# Antibody variants against a bacterial virulence protein

## The starting interface

The starting design is an antibody Fv that lies across two helical patches of its target, a bacterial virulence protein.

Target: MIKSIDHIVLTAQNIEQTITFYCDVLEMQLETFAPPDGSPARQALKFGNQKINLHDAKAPYVPHAKNPTSGAIDICFLSDLSIQEWIKRFGSHNIPIENGPVQKTGATGPLMSIYVRDPDGSLIEISNQI

Starting design: VH: QVQLQESGPGLVKPSETLSLTCTVSGFSVSNYQWHWVRQAPGKGLEWLGVILPFRVTNYNTPFTSRLTISVDTSKNQFSLKLSSVTAADTAVYYCARLGGLNGEHWGQGTLVTVSS VL: EIVLTQSPDFQSVTPKEKVTITCRASQSVSSKLHWYQQKPDQSPKLLIKHATLHVSGIPSRFSGSGSGTDFTLTINSLEAEDAATYYCQQRNVYFSTFGQGTKLEIK

Computed backbone of the complex, before any changes:
């Protein structure tokens, strides 16, 4: 029985810019992992009990999605930090709010959401459960 | 082209207020995180504080009673005031924009000497 | 408050050698640790951010490692222009501290 999403893969056009957005702006933790087989170190973005594995669009790690395309993710993150605090944080990094605050339907009930773009144009929703 | 330029008096008398201004070109001072950092002669870097959008400030603990960081949006500047200075406040003062997607930018620094 | 302690305070080094500088935080900063180089009469220059992320335009001989409380800056095959003072910095959205610095001089 499927319980939850453990991780996803994000394909980035520029790894440095992607890490900067998710770590500086969204405050995720950068993890660098050296595979036991001696292949090059990989990078992941950790938050809560989940992670996002990073692939470089120029050389995606095998196996990968059929179309490992940058800017193709549309994802919602839940946060206990208020939407008003997120608006301040996005302003401190000059990240425009594309839409919201707006009420949306979440998996477990209603959300209050704002939308921004990551460096590759992926759509990022930040939500409080209401 | 982003530039940060510190300006203000190079000499301040003890017990008076040290006042510096950082002029920003290339970015709006209303956004980003704007920092002050100092370095006493021959010593290491010391973070003083930051100002964020909506005039939110945070100061390093030893300076909370003496330090004020403010912004002037009409001139695209942010400023530092440090009251009740002593010789221990003699330092090179840097303004900086730290973190974020547009890289880091530092002013070139200005020496302020506290002396009679 | 978070205190960053660097080691060593000073090191006299020979060109082409491998140099390591450590930074220890008094409490976990996760990956939010950055490394700077400062040459005399110059502003600090960012080398490594988020412990391991190499900044564009910085020579590949500079690398960073560590997480939590223990961090290392490595210079593989030191060059003469690397003589400088090196600082670690921890930074979150609202607060920052620097280590005391590590000065490298050429023998």
């Amino acid at each position: 029985m499927i319980k939850s999403i453990d991780h996803i893969v994000l394909t980035a056009q520029n790894i440095e810019q992607t890490i900067t957005f998710y770590c500086d702006v969204l405050e995720m933790q950068l993890e660098t992992f050296a595979p036991p087989d001696g292949s090059p170190a990989r990078q992941a973005l950790k938050f809560g009990n989940q992670k996002i594995n990073l692939h470089d669009a120029k050389a995606p790690y095998v196996p990968h999605a059929k179309n490992p395309t940058s800017g193709a993710i549309d994802i919602c993150f839940l946060s206990d930090l208020s939407i008003q605090e997120w608006i301040k944080r996005f302003g401190s990094h000059n990240i425009p709010i594309e839409n919201g605050p707006v009420q949306k339907t979440g998996a477990t009930g209603p959300l209050m959401s704002i939308y921004v773009r990551d460096p590759d144009g992926s759509l990022i929703e930040i939500s409080n459960q209401i | 082209q982003v530039q940060l330029q510190e300006s203000g008096p190079g000499l301040v008398k003890p017990s008076e207020t040290l006042s510096l201004t950082c002029t920003v070109s290339g970015f709006s001072v209303s956004n980003y995180q704007w920092h002050w950092v100092r370095q006493a002669p021959g010593k290491g870097l010391e973070w003083l504080g930051v100002i964020l959008p909506f005039r939110v400030t945070n100061y390093n603990t030893p300076f909370t009673s003496r330090l004020t960081i403010s912004v002037d949006t009409s001139k695209n500047q942010f400023s530092l005031k440090l009251s009740s200075v002593t010789a221990a406040d003699t330092a090179v003062y840097y303004c900086a924009r730290l973190g974020g997607l547009n890289g880091e930018h530092w002013g070139q620094g200005t020496l302020v000497t506290v002396s009679s | 408050e978070i205190v960053l302690t660097q080691s060593p305070d000073f090191q006299s080094v020979t060109p082409k050698e491998k140099v390591t500088i450590t930074c220890r935080a008094s409490q976990s900063v996760s990956s939010k640790l950055h490394w700077y180089q400062q040459k005399p009469d110059q502003s600090p220059k960012l080398l490594i951010k988020h412990a391991t992320l190499h900044v564009s335009g910085i020579p590949s001989r500079f690398s960073g490692s560590g997480s939590g409380t223990d961090f290392t800056l490595t210079i593989n095959s030191l060059e003469a222009e690397d003589a400088a003072t090196y600082y670690c910095q921890q930074r979150n959205v609202y607060f920052s501290t620097f280590g005391q610095g590590t000065k490298l001089e050429i023998k």

All structures and outcomes here are computed predictions, untested by experiment. Numbering is sequential along each chain, and residues without a VH or VL label belong to the target.

CDR-H1 and CDR-H2 cover the end of one helix, from K88 to the adjoining loop residue N94. From CDR-H3, VH L101 rests against Q17, T20 and F21 of another helix. VL meets that helix at E16, C23 and D24, and reaches the strand residues L30 and T32. Each step modifies the parent, the best design so far.

## CDR-H2 and CDR-L3 near the K88 helix

Step 1 makes VH P53V, replacing a proline that lies against G91 and S92. The modelled interface deteriorates, and the edit is dropped. The variant cannot be placed reliably on the target. Proline's rigidity may help to shape the loop in this parent.

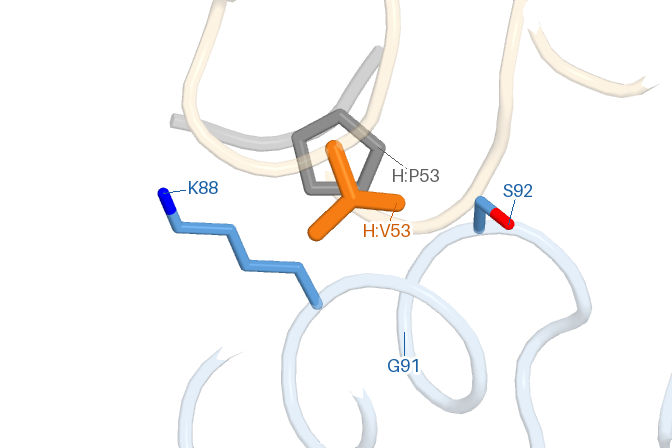
VH P53V is overlaid on the parent's pose near K88, G91 and S92, with the old side chain gray, the new one orange and target residues blue. The close-ups each come from a single predicted structure, whose polar contacts are dashed; the description keeps to bonds found in a majority of the models.

Step 2, VL V93F, enlarges a residue that only grazes E27 and R89. Computed binding goes up, and this variant becomes the parent. The ring lies against R89, probably covering surface that valine is too short to reach.

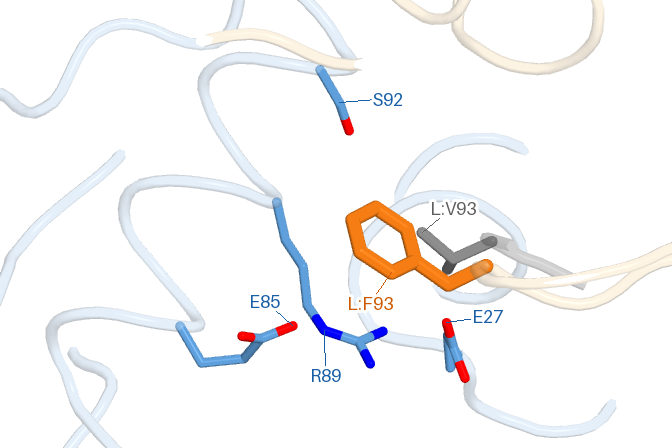
VL V93F is shown with E27, E85, R89 and S92.

Step 3 introduces VH L52D where leucine makes marginal contact with S92. The edit is expected to enhance affinity and is kept. Aspartate also just brushes S92, but nearby hydrogen bonds shift. VH N31 gains a backbone bond with N94, VH Y32 loses one with G91, and the VH Q33 side chain releases S92 and H93. This exchange does not clearly explain the gain.

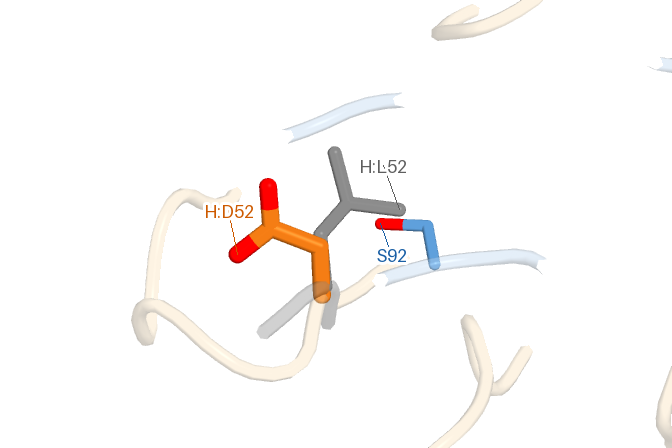
VH L52D is shown beside S92.

## CDR-H3, CDR-H1 and the VL periphery

Step 4 combines VH L101H, VL S31D and VL S56T. The leucine covers Q17, T20 and F21, while the serines hydrogen-bond to L30 and E16, respectively. Computed binding goes down sharply, and the parent stands. No dependable pose emerges. Polar histidine may suit the leucine's site poorly, but no single edit can be blamed.

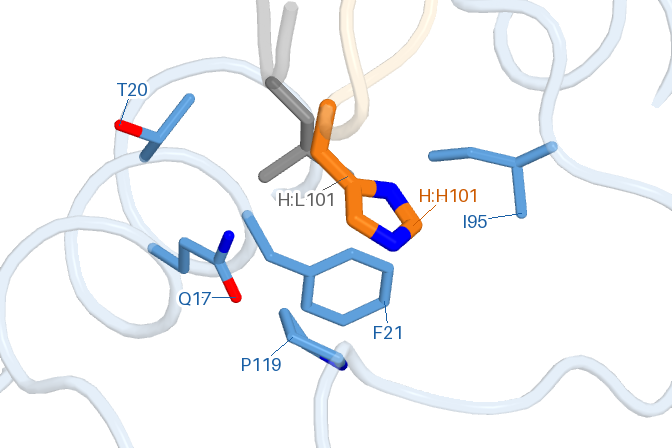
VH L101H is shown among Q17, T20, F21, I95 and P119.

Step 5, VH Q33N, shortens a residue whose backbone bonds with that of S92. The modelled interface deteriorates severely, so glutamine stays. Asparagine forms a side-chain hydrogen bond to S92, but the backbone bond is gone, suggesting that main-chain alignment matters here.

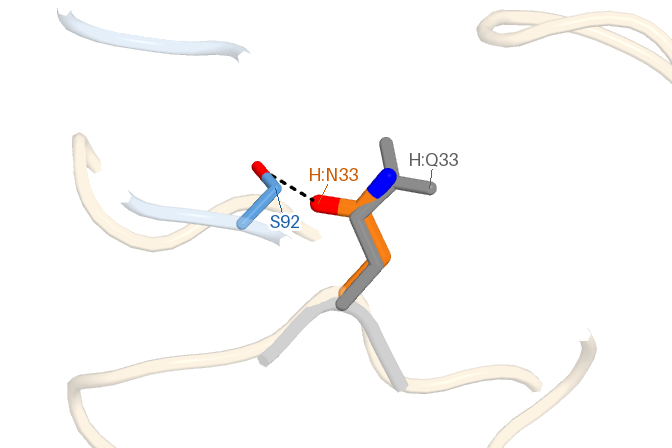
VH Q33N is shown next to S92.

Step 6 joins VH Y32F, VH L101P and VL F93I. The tyrosine touches H93 and hydrogen-bonds to N94, the leucine supplements its packing with a backbone bond to Q17, and the phenylalanine contacts R89 and S92. The set is expected to reduce affinity greatly and is discarded. Its placement is uncertain. Loss of the hydroxyl, proline's backbone constraints and loss of the aromatic ring could each contribute.

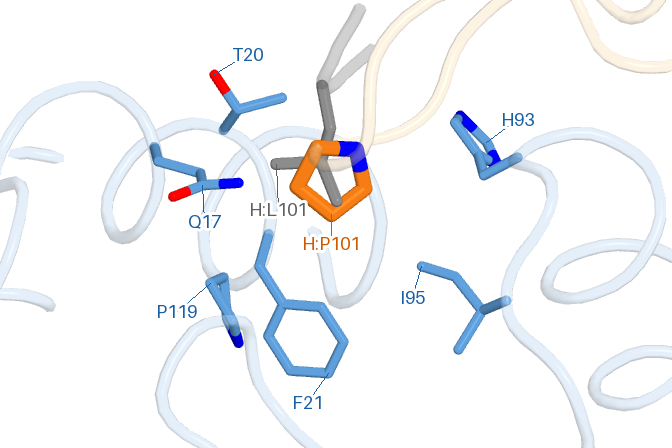
VH L101P is shown with Q17, T20, F21, H93, I95 and P119.

Step 7 makes VH G100H, VH L101V and VL S30N. The glycine backbone bonds to D24, the leucine sits on Q17, T20 and F21, and the serine touches Q29. Computed binding falls steeply, and none is kept. Histidine loses the D24 bond, valine no longer reaches Q17, and asparagine still meets Q29. VH N31 also loses a hydrogen bond to N94. These losses plausibly outweigh new bonds between VL S31 and Q29.

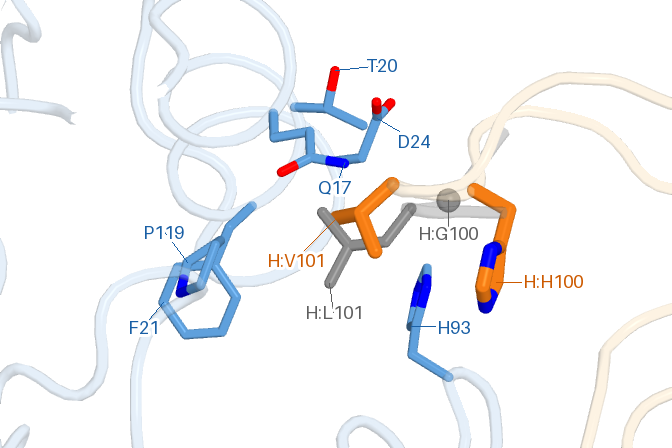
VH L101V and VH G100H are shown with Q17, T20, F21, D24, H93 and P119.

Step 8, VL N92L, alters a residue with no persistent target contact. The modelled interface deteriorates, and the parent is retained. Leucine also stays off the target. Although VL K32 gains a salt bridge with E27, VL F93 loses its packing against R89 and S92, and VH N31 its backbone bond with N94. The asparagine may support the shape of CDR-L3.

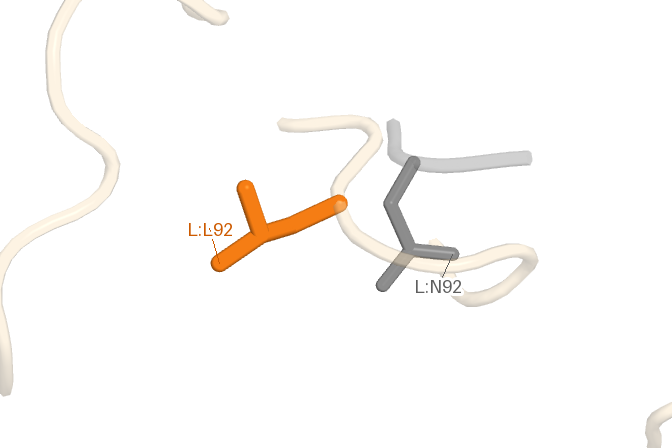
VL N92L is shown with no target residue near enough to draw.

## Around K88 and N94

In step 9, VH V56D replaces a valine at the very edge of contact with K88. Computed binding goes up, and the edit is carried forward. Aspartate forms a salt bridge with K88, and VH D52 and VL F93 settle against the same lysine. Charge pairing probably outweighs the hydrogen bonds that VL K32 loses to C23 and M28.

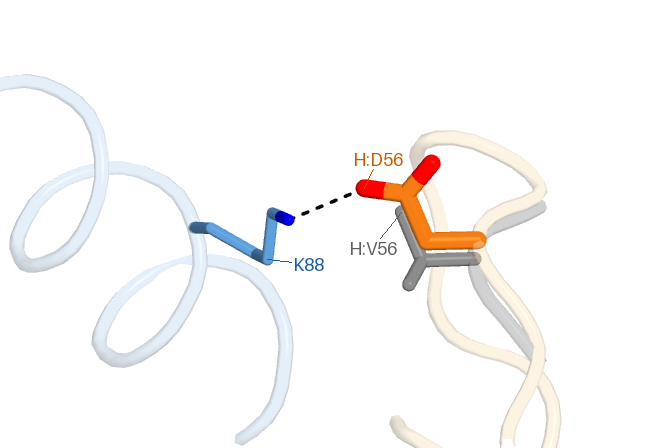
VH V56D is shown beside K88.

Step 10 combines VH P53V, VH N102D and VL S30G. The proline rests on S92, the asparagine has no lasting contact, and the serine touches Q29. The modelled interface improves, and all three join the parent. Valine contacts K88, G91 and S92, with a backbone bond to S92. Aspartate hydrogen-bonds to N94, and glycine largely withdraws from Q29 as VL S31 bonds to it. Since VH P53V alone is unfavorable in step 1, either its altered surroundings now suit it or the accompanying edits compensate.

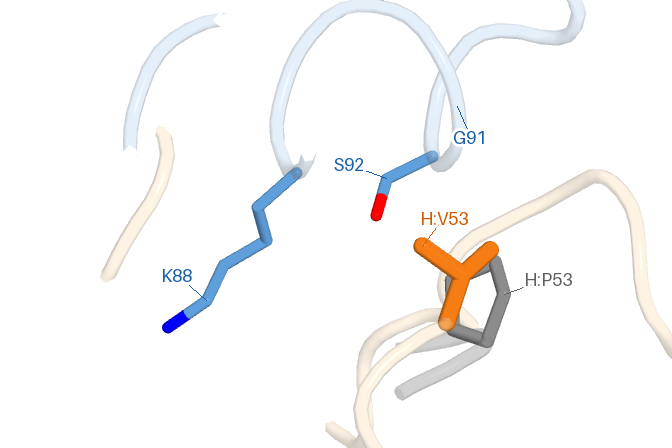
VH P53V is shown with K88, G91 and S92.

Step 11, VL F93M, removes the ring lying against K88, R89 and S92. This is expected to reduce affinity, so phenylalanine remains. Methionine keeps K88 and R89 but gives up S92 and a backbone bond to E27, while VL Y94 loses its packing on R89. A flat, rigid ring seems to fit better than a flexible chain.

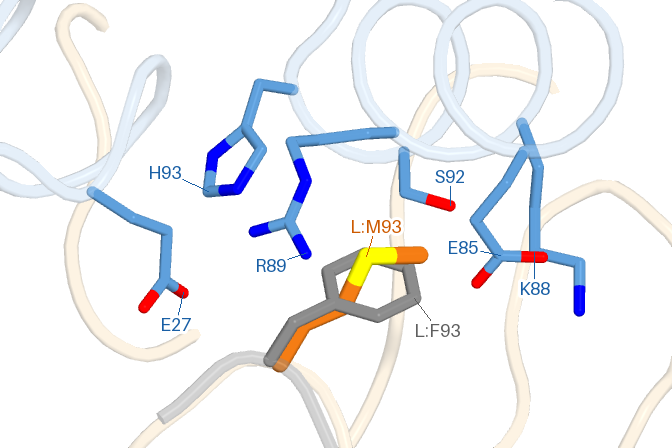
VL F93M is shown with E27, E85, K88, R89, S92 and H93.

Step 12, VH F54W, enlarges a ring that touches I87 and K88. Computed binding is essentially unchanged, and the edit is not adopted. Tryptophan preserves both contacts and extends to Q84, which apparently adds little.

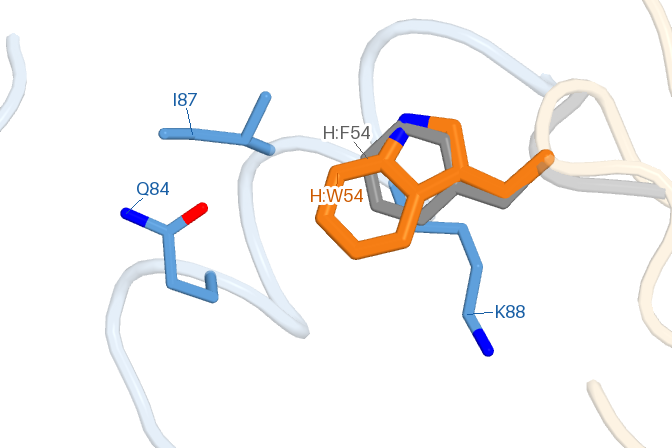
VH F54W is shown with Q84, I87 and K88.

Step 13 makes VH N31S at a residue that touches N94 and pairs with its backbone. The modelled interface holds about level, and the parent stays. Serine retains both interactions, although VH D102 loses its bond to N94. The position probably acts mainly through its backbone.

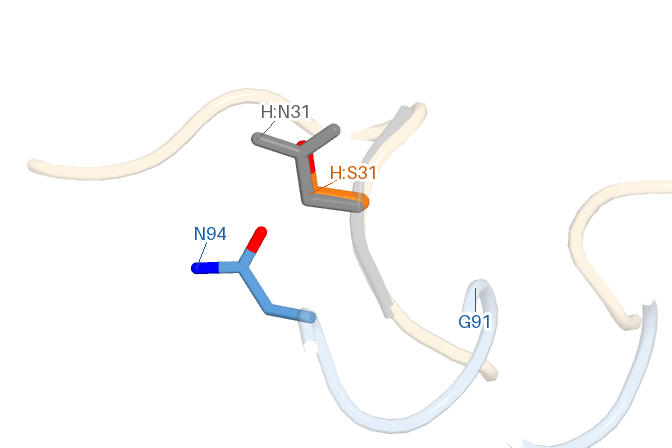
VH N31S is shown with G91 and N94.

## The VL face along E16 and L30

Step 14 combines VH F54D, VL H50Y and VL L53K. The phenylalanine contacts I87 and K88, the histidine lies against C23, D24 and L30 and bonds to D24, and the leucine covers E16 and I19. Computed binding drops heavily, and the set is rejected. No pose is trustworthy enough to read contacts from. Charges at two packing positions, or crowding by tyrosine, may be responsible.

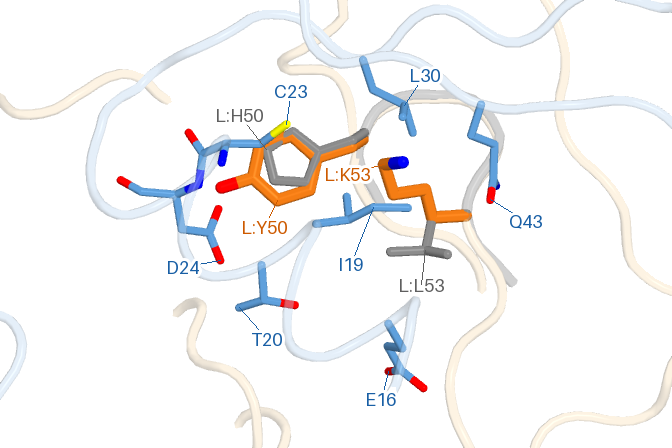
VL H50Y and VL L53K are overlaid on the parent's pose with E16, I19, T20, C23, D24, L30 and Q43.

Step 15 makes VL S31I, VL V55L and VL S56D. VL S31 hydrogen-bonds to Q29 and L30, VL V55 skims E16, and the VL S56 backbone bonds to E16. The modelled interface deteriorates greatly, leaving the parent in place. The variant's position is unresolved. Isoleucine lacks serine's hydroxyl and aspartate may repel E16, but these effects are not separated.

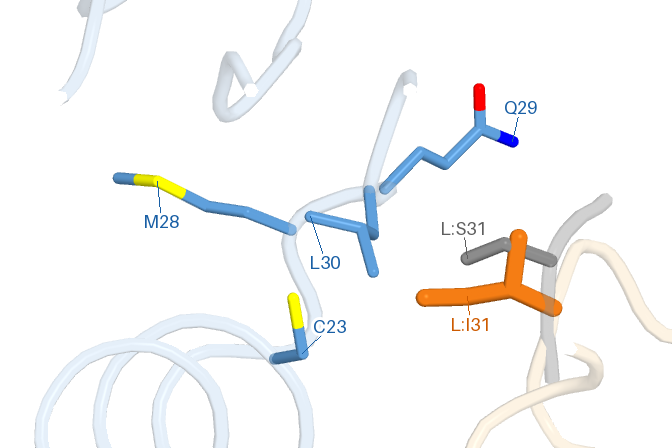
VL S31I is shown with C23, M28, Q29 and L30.

## The complete interface

The best design comes from step 10, with computed binding far above that of the start. It carries VH L52D, VH P53V, VH V56D, VH N102D, VL S30G and VL V93F.

Final design: VH: QVQLQESGPGLVKPSETLSLTCTVSGFSVSNYQWHWVRQAPGKGLEWLGVIDVFRDTNYNTPFTSRLTISVDTSKNQFSLKLSSVTAADTAVYYCARLGGLDGEHWGQGTLVTVSS VL: EIVLTQSPDFQSVTPKEKVTITCRASQSVGSKLHWYQQKPDQSPKLLIKHATLHVSGIPSRFSGSGSGTDFTLTINSLEAEDAATYYCQQRNFYFSTFGQGTKLEIK

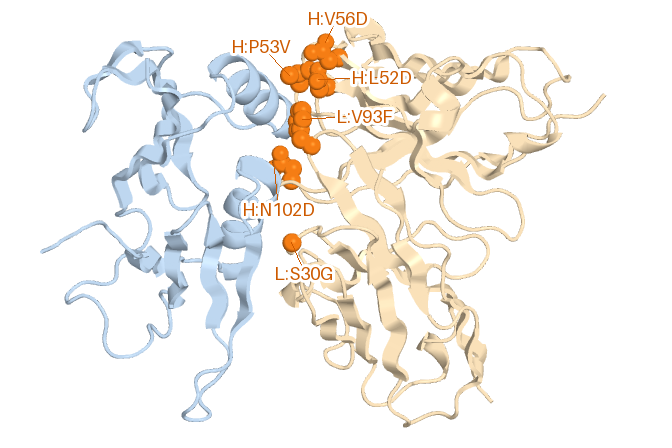
The final complex shows the target in pale blue and the binder in pale orange, with side chains that differ from the start as orange spheres.

Along the K88 helix, the predictions favor acidic residues at VH 52 and VH 56, both salt-bridged to K88 in the final model, with aromatic rings at VH 54 and VL 93. At the helix end they favor backbone pairing with S92 and N94, using glutamine at VH 33 and asparagine or serine at VH 31.

On the other helix, they favor retaining glycine at VH 100 for its backbone bond to D24 and hydrophobic leucine at VH 101. VL H50, VL L53 and, on the strand, the hydroxyl of VL S31 complete this face. Evidence for these positions comes only from combined edits, and the salt bridge from VL K49 to E16 is untested.

The predictions argue against shortening VH Q33, placing leucine at VL 92 or removing the ring at VL 93, and more tentatively against adding charge at VH 54, VL 31, VL 53 or VL 56.